The target was large ribosomal subunit protein uL10 from Mycoplasma capricolum subsp. capricolum, a component of the ribosomal stalk. Its site spanned helices, loops and neighbouring strands, mixing hydrophobic and charged side chains.

Target sequence: MSNSRPAHARKAEIVAEIVSKIKSAQGVAIAEYKHLTVAKMTELRVQALKQNIDIKVYKDSLVRRAVEELGLVDLIPFLTQQNVFIFSNEDSISAAKLVANFAKKNEALKLKAGIYEGKVVDTAGINEVASLPSKEELYSMFASSLLYPLRKVMAAINAVAETRN

The binder was a nanobody that began as: QWQLVESGGGLVQAGGSLRLSCTASGFTIMFFLMGWYRQTAGNEREWVALIGFEDFINYADSVKGRFTISRDNAKNTVYLQMNSLKPEDTAVYYCTAQKVNSSGKILEEYWGQGTPVTVSS

Computed backbone of the complex, before any changes:
Amino acid sequence: MSNSRPAHARKAEIVAEIVSKIKSAQGVAIAEYKHLTVAKMTELRVQALKQNIDIKVYKDSLVRRAVEELGLVDLIPFLTQQNVFIFSNEDSISAAKLVANFAKKNEALKLKAGIYEGKVVDTAGINEVASLPSKEELYSMFASSLLYPLRKVMAAINAVAETRN
Amino acid sequence: QWQLVESGGGLVQAGGSLRLSCTASGFTIMFFLMGWYRQTAGNEREWVALIGFEDFINYADSVKGRFTISRDNAKNTVYLQMNSLKPEDTAVYYCTAQKVNSSGKILEEYWGQGTPVTVSS
Repeated sequence: MSNSRPAHARKAEIVAEIVSKIKSAQGVAIAEYKHLTVAKMTELRVQALKQNIDIKVYKDSLVRRAVEELGLVDLIPFLTQQNVFIFSNEDSISAAKLVANFAKKNEALKLKAGIYEGKVVDTAGINEVASLPSKEELYSMFASSLLYPLRKVMAAINAVAETRN
Repeated sequence: QWQLVESGGGLVQAGGSLRLSCTASGFTIMFFLMGWYRQTAGNEREWVALIGFEDFINYADSVKGRFTISRDNAKNTVYLQMNSLKPEDTAVYYCTAQKVNSSGKILEEYWGQGTPVTVSS
């Protein structure tokens, strides 16, 4: 109950909002916040604001309707407990990184799942997204020849092949 | 078992085009940097193109403007569109997949078997 309109119409408006936010976002992270204090949630919101990351608490049942409409039904098993939804519009990884970094010092915040490149990713997948290098980090690695040192890559590849298993 | 399989190579006349494909099995390319290398007989492998995440795409100077790398994570496939081919593009083309962390450490690396491309003058 978030306004004075008939409950059916109000819920439909919230579902439409969720659909719009997911469509607009390049990345979405979902985290459980059940035991996170109000002070810590406020701290997370401040950090999100500084990075232009949108953060919202929605009822799981309304999000379920939104992801069903979007064909993202693999997300439904993660829509349990109290969840916060984090949306990044400027890149695909910063929502996941924000939550993962905050969770390192705040065990009550638990990264659960997300949406990456239009697809649902599970807990293992969203943690992979959080660990990806940013575009800026990739350019730095490439400029320093860490990714693909041109003439020496073949020797390194042979050494890696000997140690892979 | 995981592998990368290249296809689309062959014989083409100078000025022609080929599209190489590289399909992964046993792992998903979603979290990998994907790339193409090429090798001529008696020479070291030469980097050709790299595609990372979002819009991170880079090319060797010798192919800029002629080659386009792209990826389709849903099909677990990376492509190299090669236009305006020259005899010096003749090589065996290898697909690569690398998973790296933020400090640049390679966590996983896979190579394909190669697909030969011959550009006749």

All structures and binding outcomes here were predicted by a computer model assessing the interface, and none was measured. Numbering runs sequentially along each chain, not by an antibody scheme. Each mutant was made from and compared with the baseline, the best design up to that point.

Ser103Leu + Tyr110Glu was predicted to be neutral. Both positions lay in CDR3, where Ser103 had only grazed target Met141 and Leu146, and Tyr110 had no stable partner. Neither replacement engaged the target steadily, so there was probably little to gain or lose.

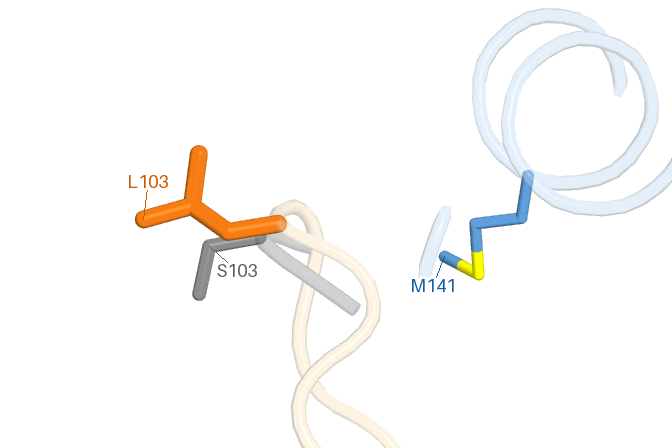
Ser103Leu near target Met141, with the old side chain gray, the new one orange and target residues blue. Only one of the repeated predictions is pictured each time, with dashes for its possible hydrogen bonds; a bond that most other predictions lack is treated as absent in the text.

Met30Ser + Phe53Trp + Asn58Lys scored level with the baseline. In CDR2, Trp53 kept the contacts with target Leu132, Pro133 and Leu138 and added a hydrogen bond to the Pro133 backbone, while Lys58 reached target Tyr139. In CDR1, however, Ser30 only brushed target Tyr116, and Phe31 lost target Gly125 and Val129 as the binder shifted. Gains and losses may have cancelled.

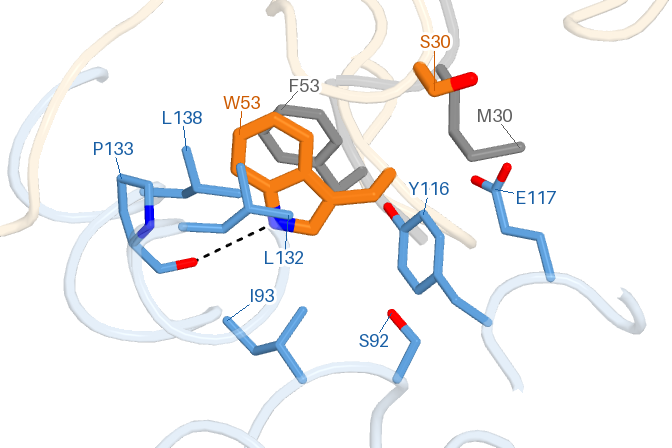
Phe53Trp + Met30Ser with target Tyr116, Leu132, Pro133 and Leu138.

Glu54Asn + Asp55Gly + Asn101Thr was predicted to be tolerated, without gain. Asn54 removed a negative charge beside target Asp91 and kept the hydrogen bonds to target Ser92, but Gly55 gave up a salt bridge to target Lys135, perhaps offsetting that relief. Position 101 remained peripheral.

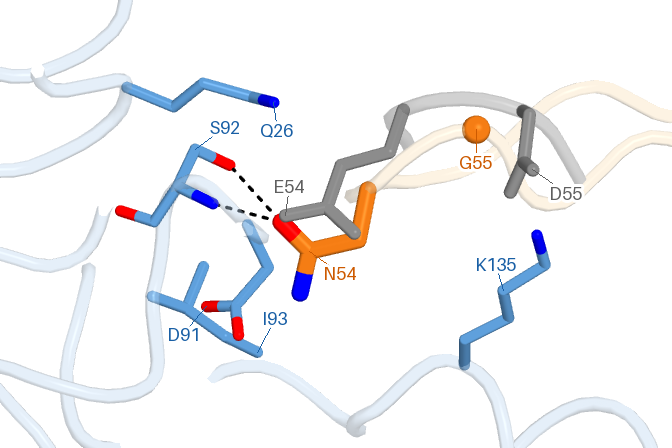
Glu54Asn + Asp55Gly with target Asp91, Ser92 and Lys135.

Phe31Arg + Leu50Tyr scored below the baseline. Phe31 had rested against target Tyr116, Gly125, Glu128, Val129 and Leu132. Arginine formed a salt bridge with Glu128 but otherwise retained only Leu132, suggesting that this patch preferred an aromatic ring to a charge. Tyr50 still met target Phe142, although its bulk could also have mattered.

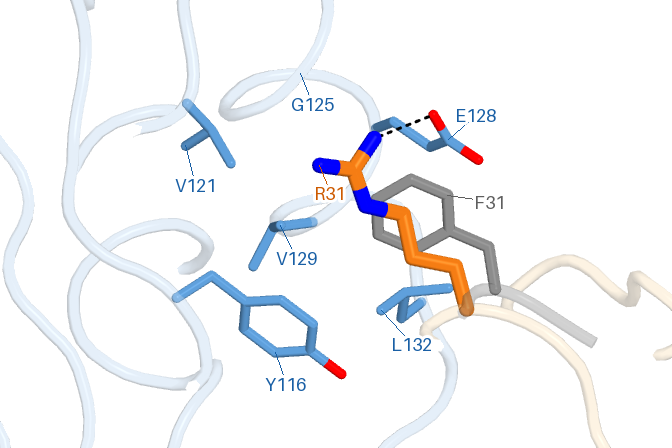
Phe31Arg with target Tyr116, Glu128, Val129 and Leu132.

Met30Leu + Gly104Val was predicted to be deleterious. Leu30 kept target Tyr116 and added Glu117, and Val104 settled against target Met141 and Leu146. These local gains did not explain the result, though the binder moved and its Phe31 left target Val129.

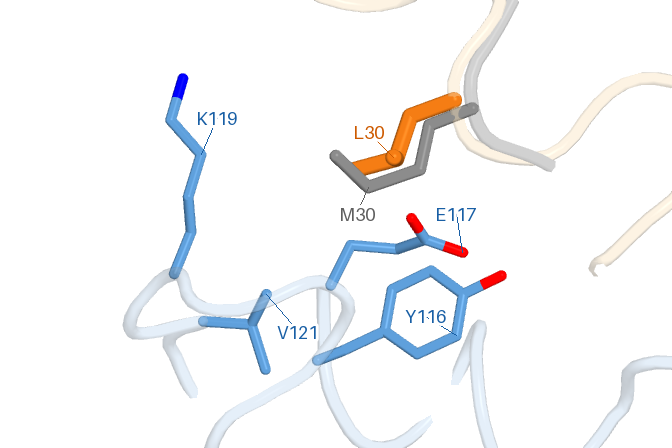
Met30Leu with target Tyr116, Glu117 and Lys119.

Phe53Trp + Asn58Lys + Asn101Thr scored above the baseline and replaced it. Unlike phenylalanine, tryptophan has a ring NH, and Trp53 hydrogen-bonded to the target's Pro133 backbone while still covering Leu132 and Leu138. The longer Lys58 lay against target Tyr139 as well as Phe142, and Thr101 made only glancing contact. Each swap had already appeared in a neutral mutant, so the benefit seemed to depend on the combination, here with Met30 and Asp55 retained.

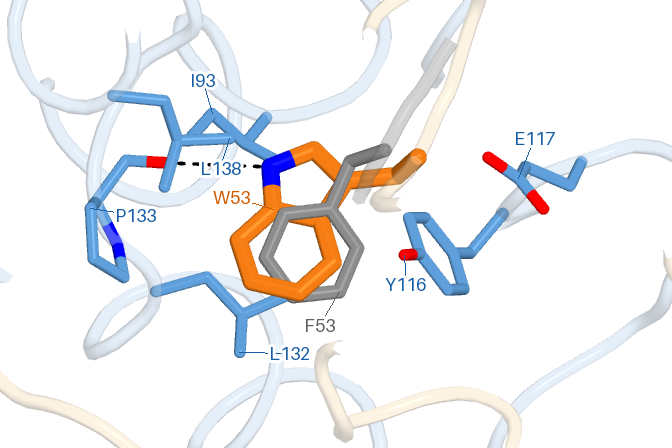
Phe53Trp with target Ile93, Leu132, Pro133 and Leu138.

Met30Tyr + Phe56Asn + Ser102Leu was predicted to be strongly damaging. Phe56 had sat among target Leu138, Tyr139, Phe142 and Leu147, a hydrophobic surface that probably suited asparagine poorly, despite a new hydrogen bond to the target's Lys135 backbone. Tyr30 lost the backbone bond that Met30 had made to target Tyr116, and Leu102 lost serine's bond to target Glu137, so the cost may have been shared.

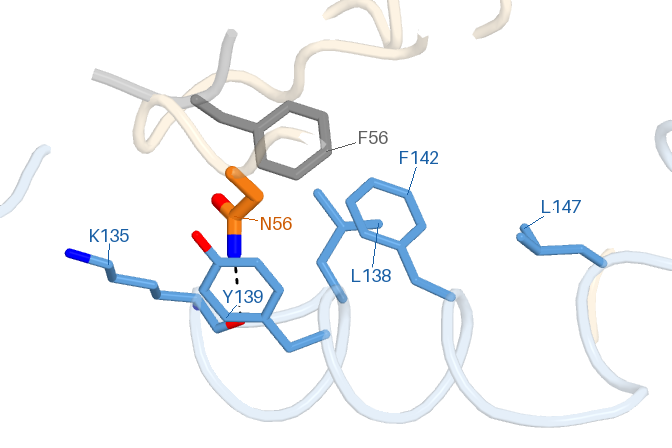
Phe56Asn with target Lys135, Leu138, Tyr139 and Phe142.

Met30Ser + Gly52Ala + Glu54Asp was predicted to be beneficial and became the baseline. The shorter Asp54 preserved the hydrogen bonds to target Ser92, while its backbone bonded to target Lys135 in place of Glu117. It stayed near target Asp91, so that like-charge pairing persisted. Ser30 kept the backbone bond to target Tyr116, and Ala52 just reached target Leu138. A snugger CDR2 was a plausible explanation, but no swap was isolated.

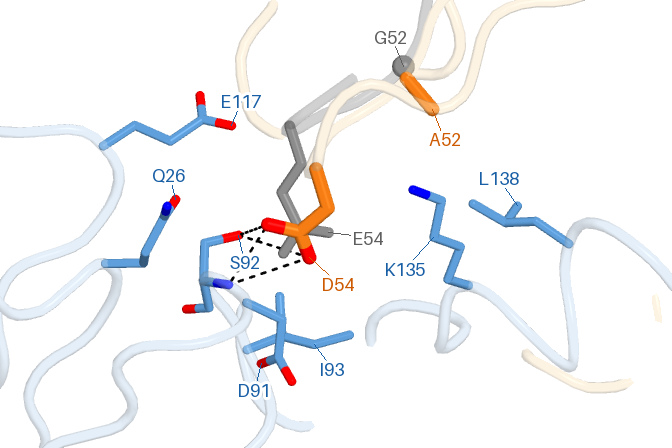
Glu54Asp + Gly52Ala with target Asp91, Ser92, Lys135 and Leu138.

Lys58Ser + Ser102Leu scored about the same as the baseline. Ser58 lost target Tyr139 and scarcely reached Phe142, while Leu102 traded a hydrogen bond for packing against target Pro133, Glu137 and Met141. That packing, with new framework contacts as the binder shifted, may have compensated.

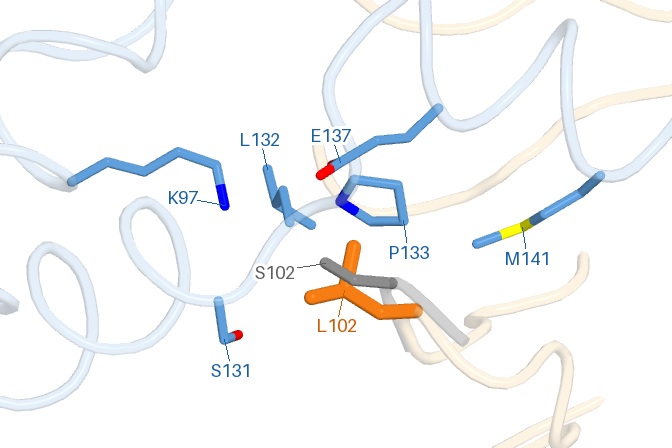
Ser102Leu with target Pro133, Glu137 and Met141.

Phe31Leu + Asp54Gln + Phe56Ile fell below the baseline. The smaller Leu31 no longer reached target Val129 or Leu132, and Gln54 kept target Ser92 but lost the backbone bond to Lys135. Ile56 still met target Leu138 and Tyr139, which made the other swaps likelier causes.

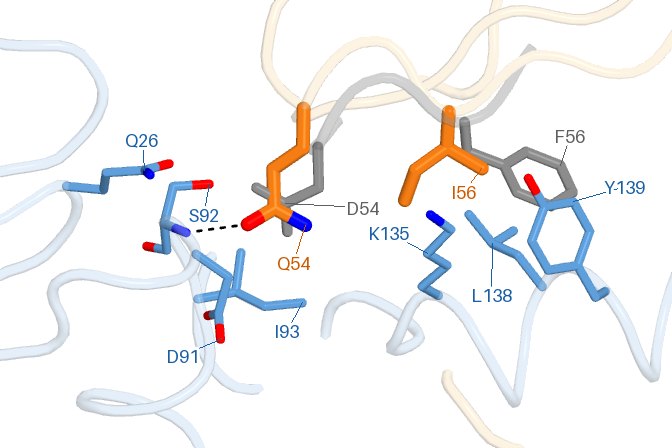
Asp54Gln + Phe56Ile with target Ser92, Lys135, Leu138 and Tyr139.

Ser30Ile + Trp53Pro scored far below the baseline. Ile30 preserved the backbone bond to target Tyr116, but Pro53 abandoned target Ile93, Leu132, Pro133 and Leu138. Proline is short, has no NH to donate and restricts the backbone, so it probably both vacated this hydrophobic patch and reshaped CDR2.

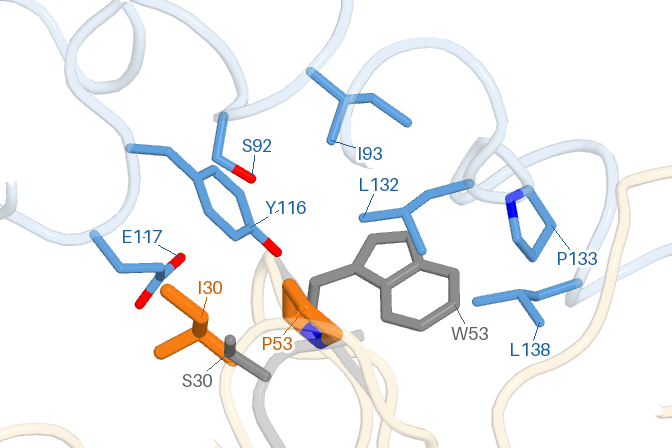
Trp53Pro + Ser30Ile with target Ile93, Tyr116, Leu132 and Pro133.

Trp53Pro + Asp54Gln was predicted to be severely deleterious. Of tryptophan's target partners, proline kept only Leu132, and Gln54 lay against target Ile93 without the bonds to Ser92 and Lys135. CDR2 thus lost hydrophobic and polar contacts together.

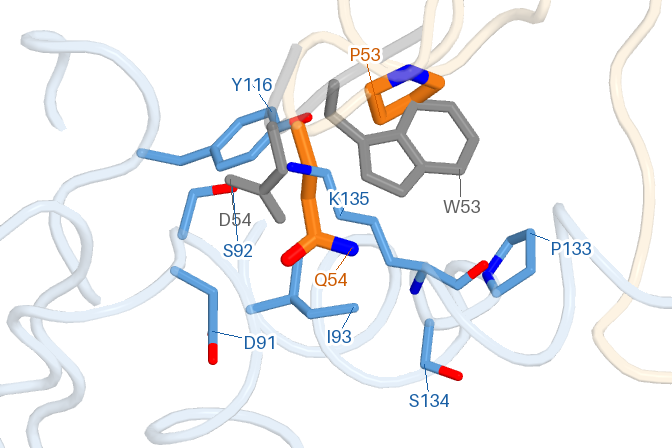
Asp54Gln + Trp53Pro with target Ser92, Ile93, Pro133 and Lys135.

Asp54Asn + Lys58Ile was predicted to be damaging. Asn54 touched target Lys135 but lost the hydrogen bonds to Ser92, and Ile58 let go of target Tyr139. Asn54 had been tolerated earlier when the Ser92 bonds survived, suggesting that those bonds mattered more than the charge itself.

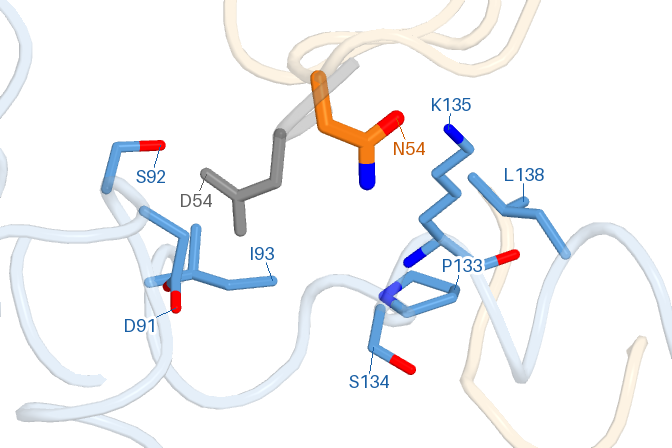
Asp54Asn with target Asp91, Ser92 and Lys135.

Gln98Leu + Lys105Pro scored slightly above the baseline and was carried forward. Gln98 had no lasting contact in the baseline, whereas leucine found a nonpolar partner in target Pro149. Position 105 had no steady partner before or after, but nearby Ser102 gained hydrogen bonds to target Lys97 and the Ser131 backbone. Either the new packing or a stiffer CDR3 could have supplied the small gain.

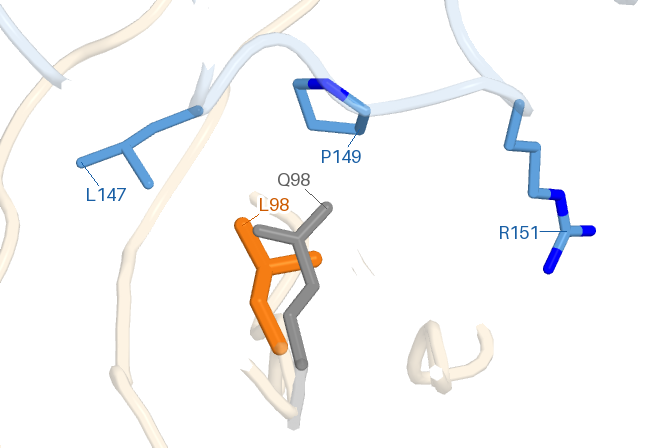
Gln98Leu with target Leu147, Pro149 and Arg151.

Phe31Leu + Trp53Pro + Lys58Glu was predicted to be highly damaging. Leu31 held only target Tyr116, losing Glu128 and Val129, Pro53 merely skimmed the surface, and Glu58 lost target Tyr139. The interface thinned at CDR1 and CDR2 at once.

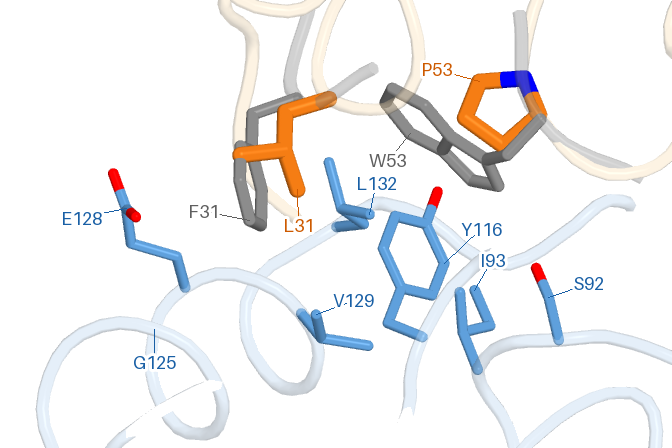
Trp53Pro + Phe31Leu with target Tyr116, Glu128, Val129 and Leu132.

Trp53Pro + Asp54Ser landed far below the baseline. The loop found different hydrogen bonds, from the Pro53 backbone to target Ser92 and from Ser54 to the target's Pro133 backbone. These apparently could not replace tryptophan's broad packing and aspartate's bonds.

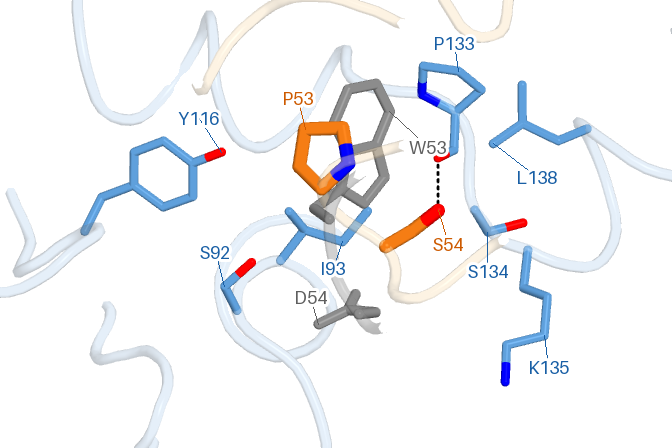
Asp54Ser + Trp53Pro with target Ser92, Ile93, Pro133 and Ser134.

Leu33Ile + Trp53Pro + Lys58Met was predicted to be strongly deleterious. Ile33 kept target Leu147 and added Leu138, but Met58 lost target Tyr139 and Pro53 made only faint contact. Every mutant carrying Pro53 had dropped steeply whatever accompanied it, pointing to proline as the common cause.

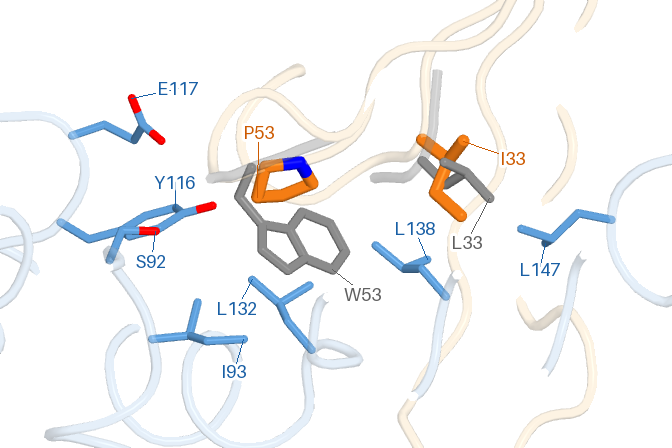
Trp53Pro + Leu33Ile with target Leu132, Leu138 and Leu147.

Trp53Met + Thr101Phe + Glu109Tyr was predicted to be neutral. Met53 lost the bond to target Pro133 but still covered Leu132 and Leu138, suggesting that hydrophobic bulk was the main requirement there. Phe101 stayed on target Ser131. Tyr109 gave up hydrogen bonds to the backbone of target Leu150 and Arg151, perhaps offset by a new one from framework Tyr37 to Arg151.

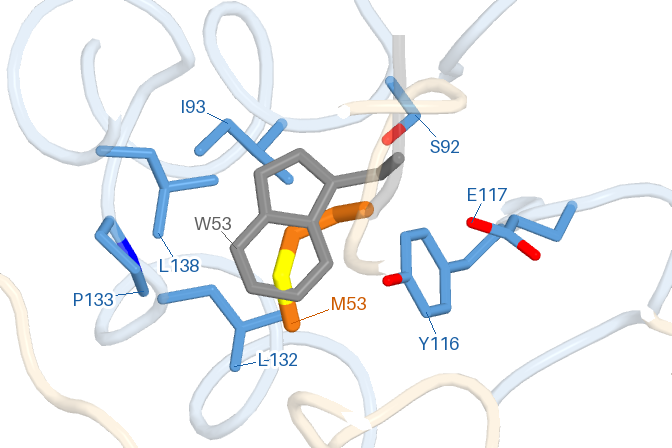
Trp53Met with target Ile93, Leu132, Pro133 and Leu138.

Trp53Phe + Asp54His + Ser102Leu scored far below the baseline. Phe53 lost the hydrogen bond to target Pro133, and His54 lost those to the target's Ser92 backbone and Lys135, though it bonded to Pro133. Leu102 shed serine's bonds to target Lys97, Ser131, Leu132 and Glu137. Leucine had been tolerated there before most of that network formed, so the histidine, the lost network or both could have been responsible.

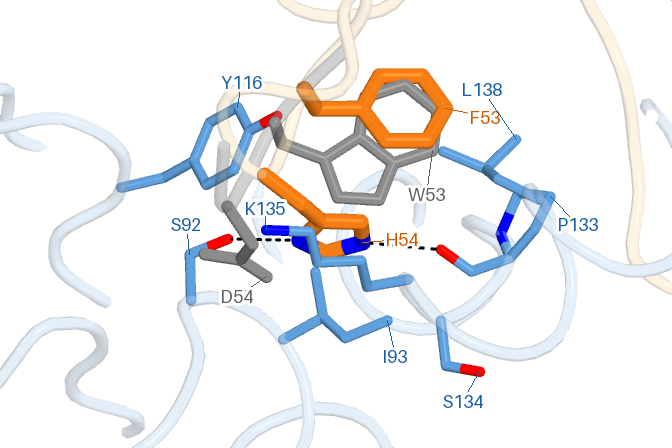
Asp54His + Trp53Phe with target Ser92, Pro133, Ser134 and Lys135.

The best design overall carried Met30Ser + Gly52Ala + Phe53Trp + Glu54Asp + Asn58Lys + Gln98Leu + Asn101Thr + Lys105Pro. It scored far above the starting nanobody, and its interface was predicted with confidence.

Its sequence was: QWQLVESGGGLVQAGGSLRLSCTASGFTISFFLMGWYRQTAGNEREWVALIAWDDFIKYADSVKGRFTISRDNAKNTVYLQMNSLKPEDTAVYYCTALKVTSSGPILEEYWGQGTPVTVSS

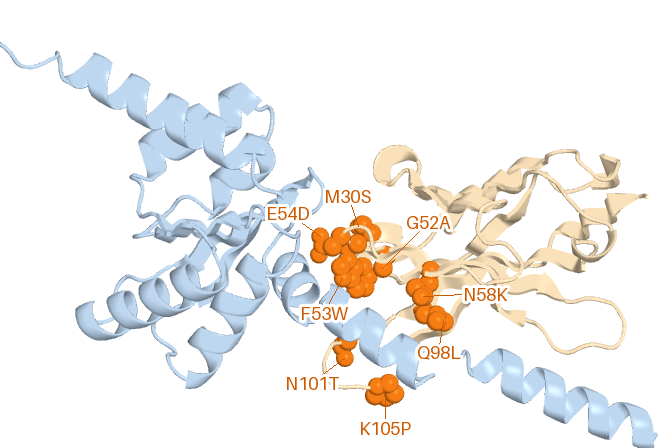
The whole final complex, with the target pale blue, the binder pale orange and side chains that differ from the start as orange spheres.

The predictions favored a binder anchored through CDR2. Position 53 called for a large hydrophobic side chain over target Leu132 and Leu138: tryptophan also bonded to the target's Pro133 backbone, and methionine was tolerated. Position 54 did best with a polar group bonding to target Ser92, notably aspartate, despite nearby target Asp91. Binder Phe56 and Lys58, with Trp47 and Leu50, covered target Leu138, Tyr139 and Phe142. In CDR1, the favored arrangement was an aromatic Phe31 against target Tyr116 and Val129, with a small serine sufficient at 30. In CDR3, it was a nonpolar Leu98 on target Pro149 and a hydrogen-bonding Ser102.

The clearest thing to avoid was proline at binder position 53. Less certainly, since the swaps always came in groups, the predictions disfavored replacing the rings at 31 and 56, placing leucine, isoleucine or tyrosine at 30, and putting glutamine, histidine or serine at 54.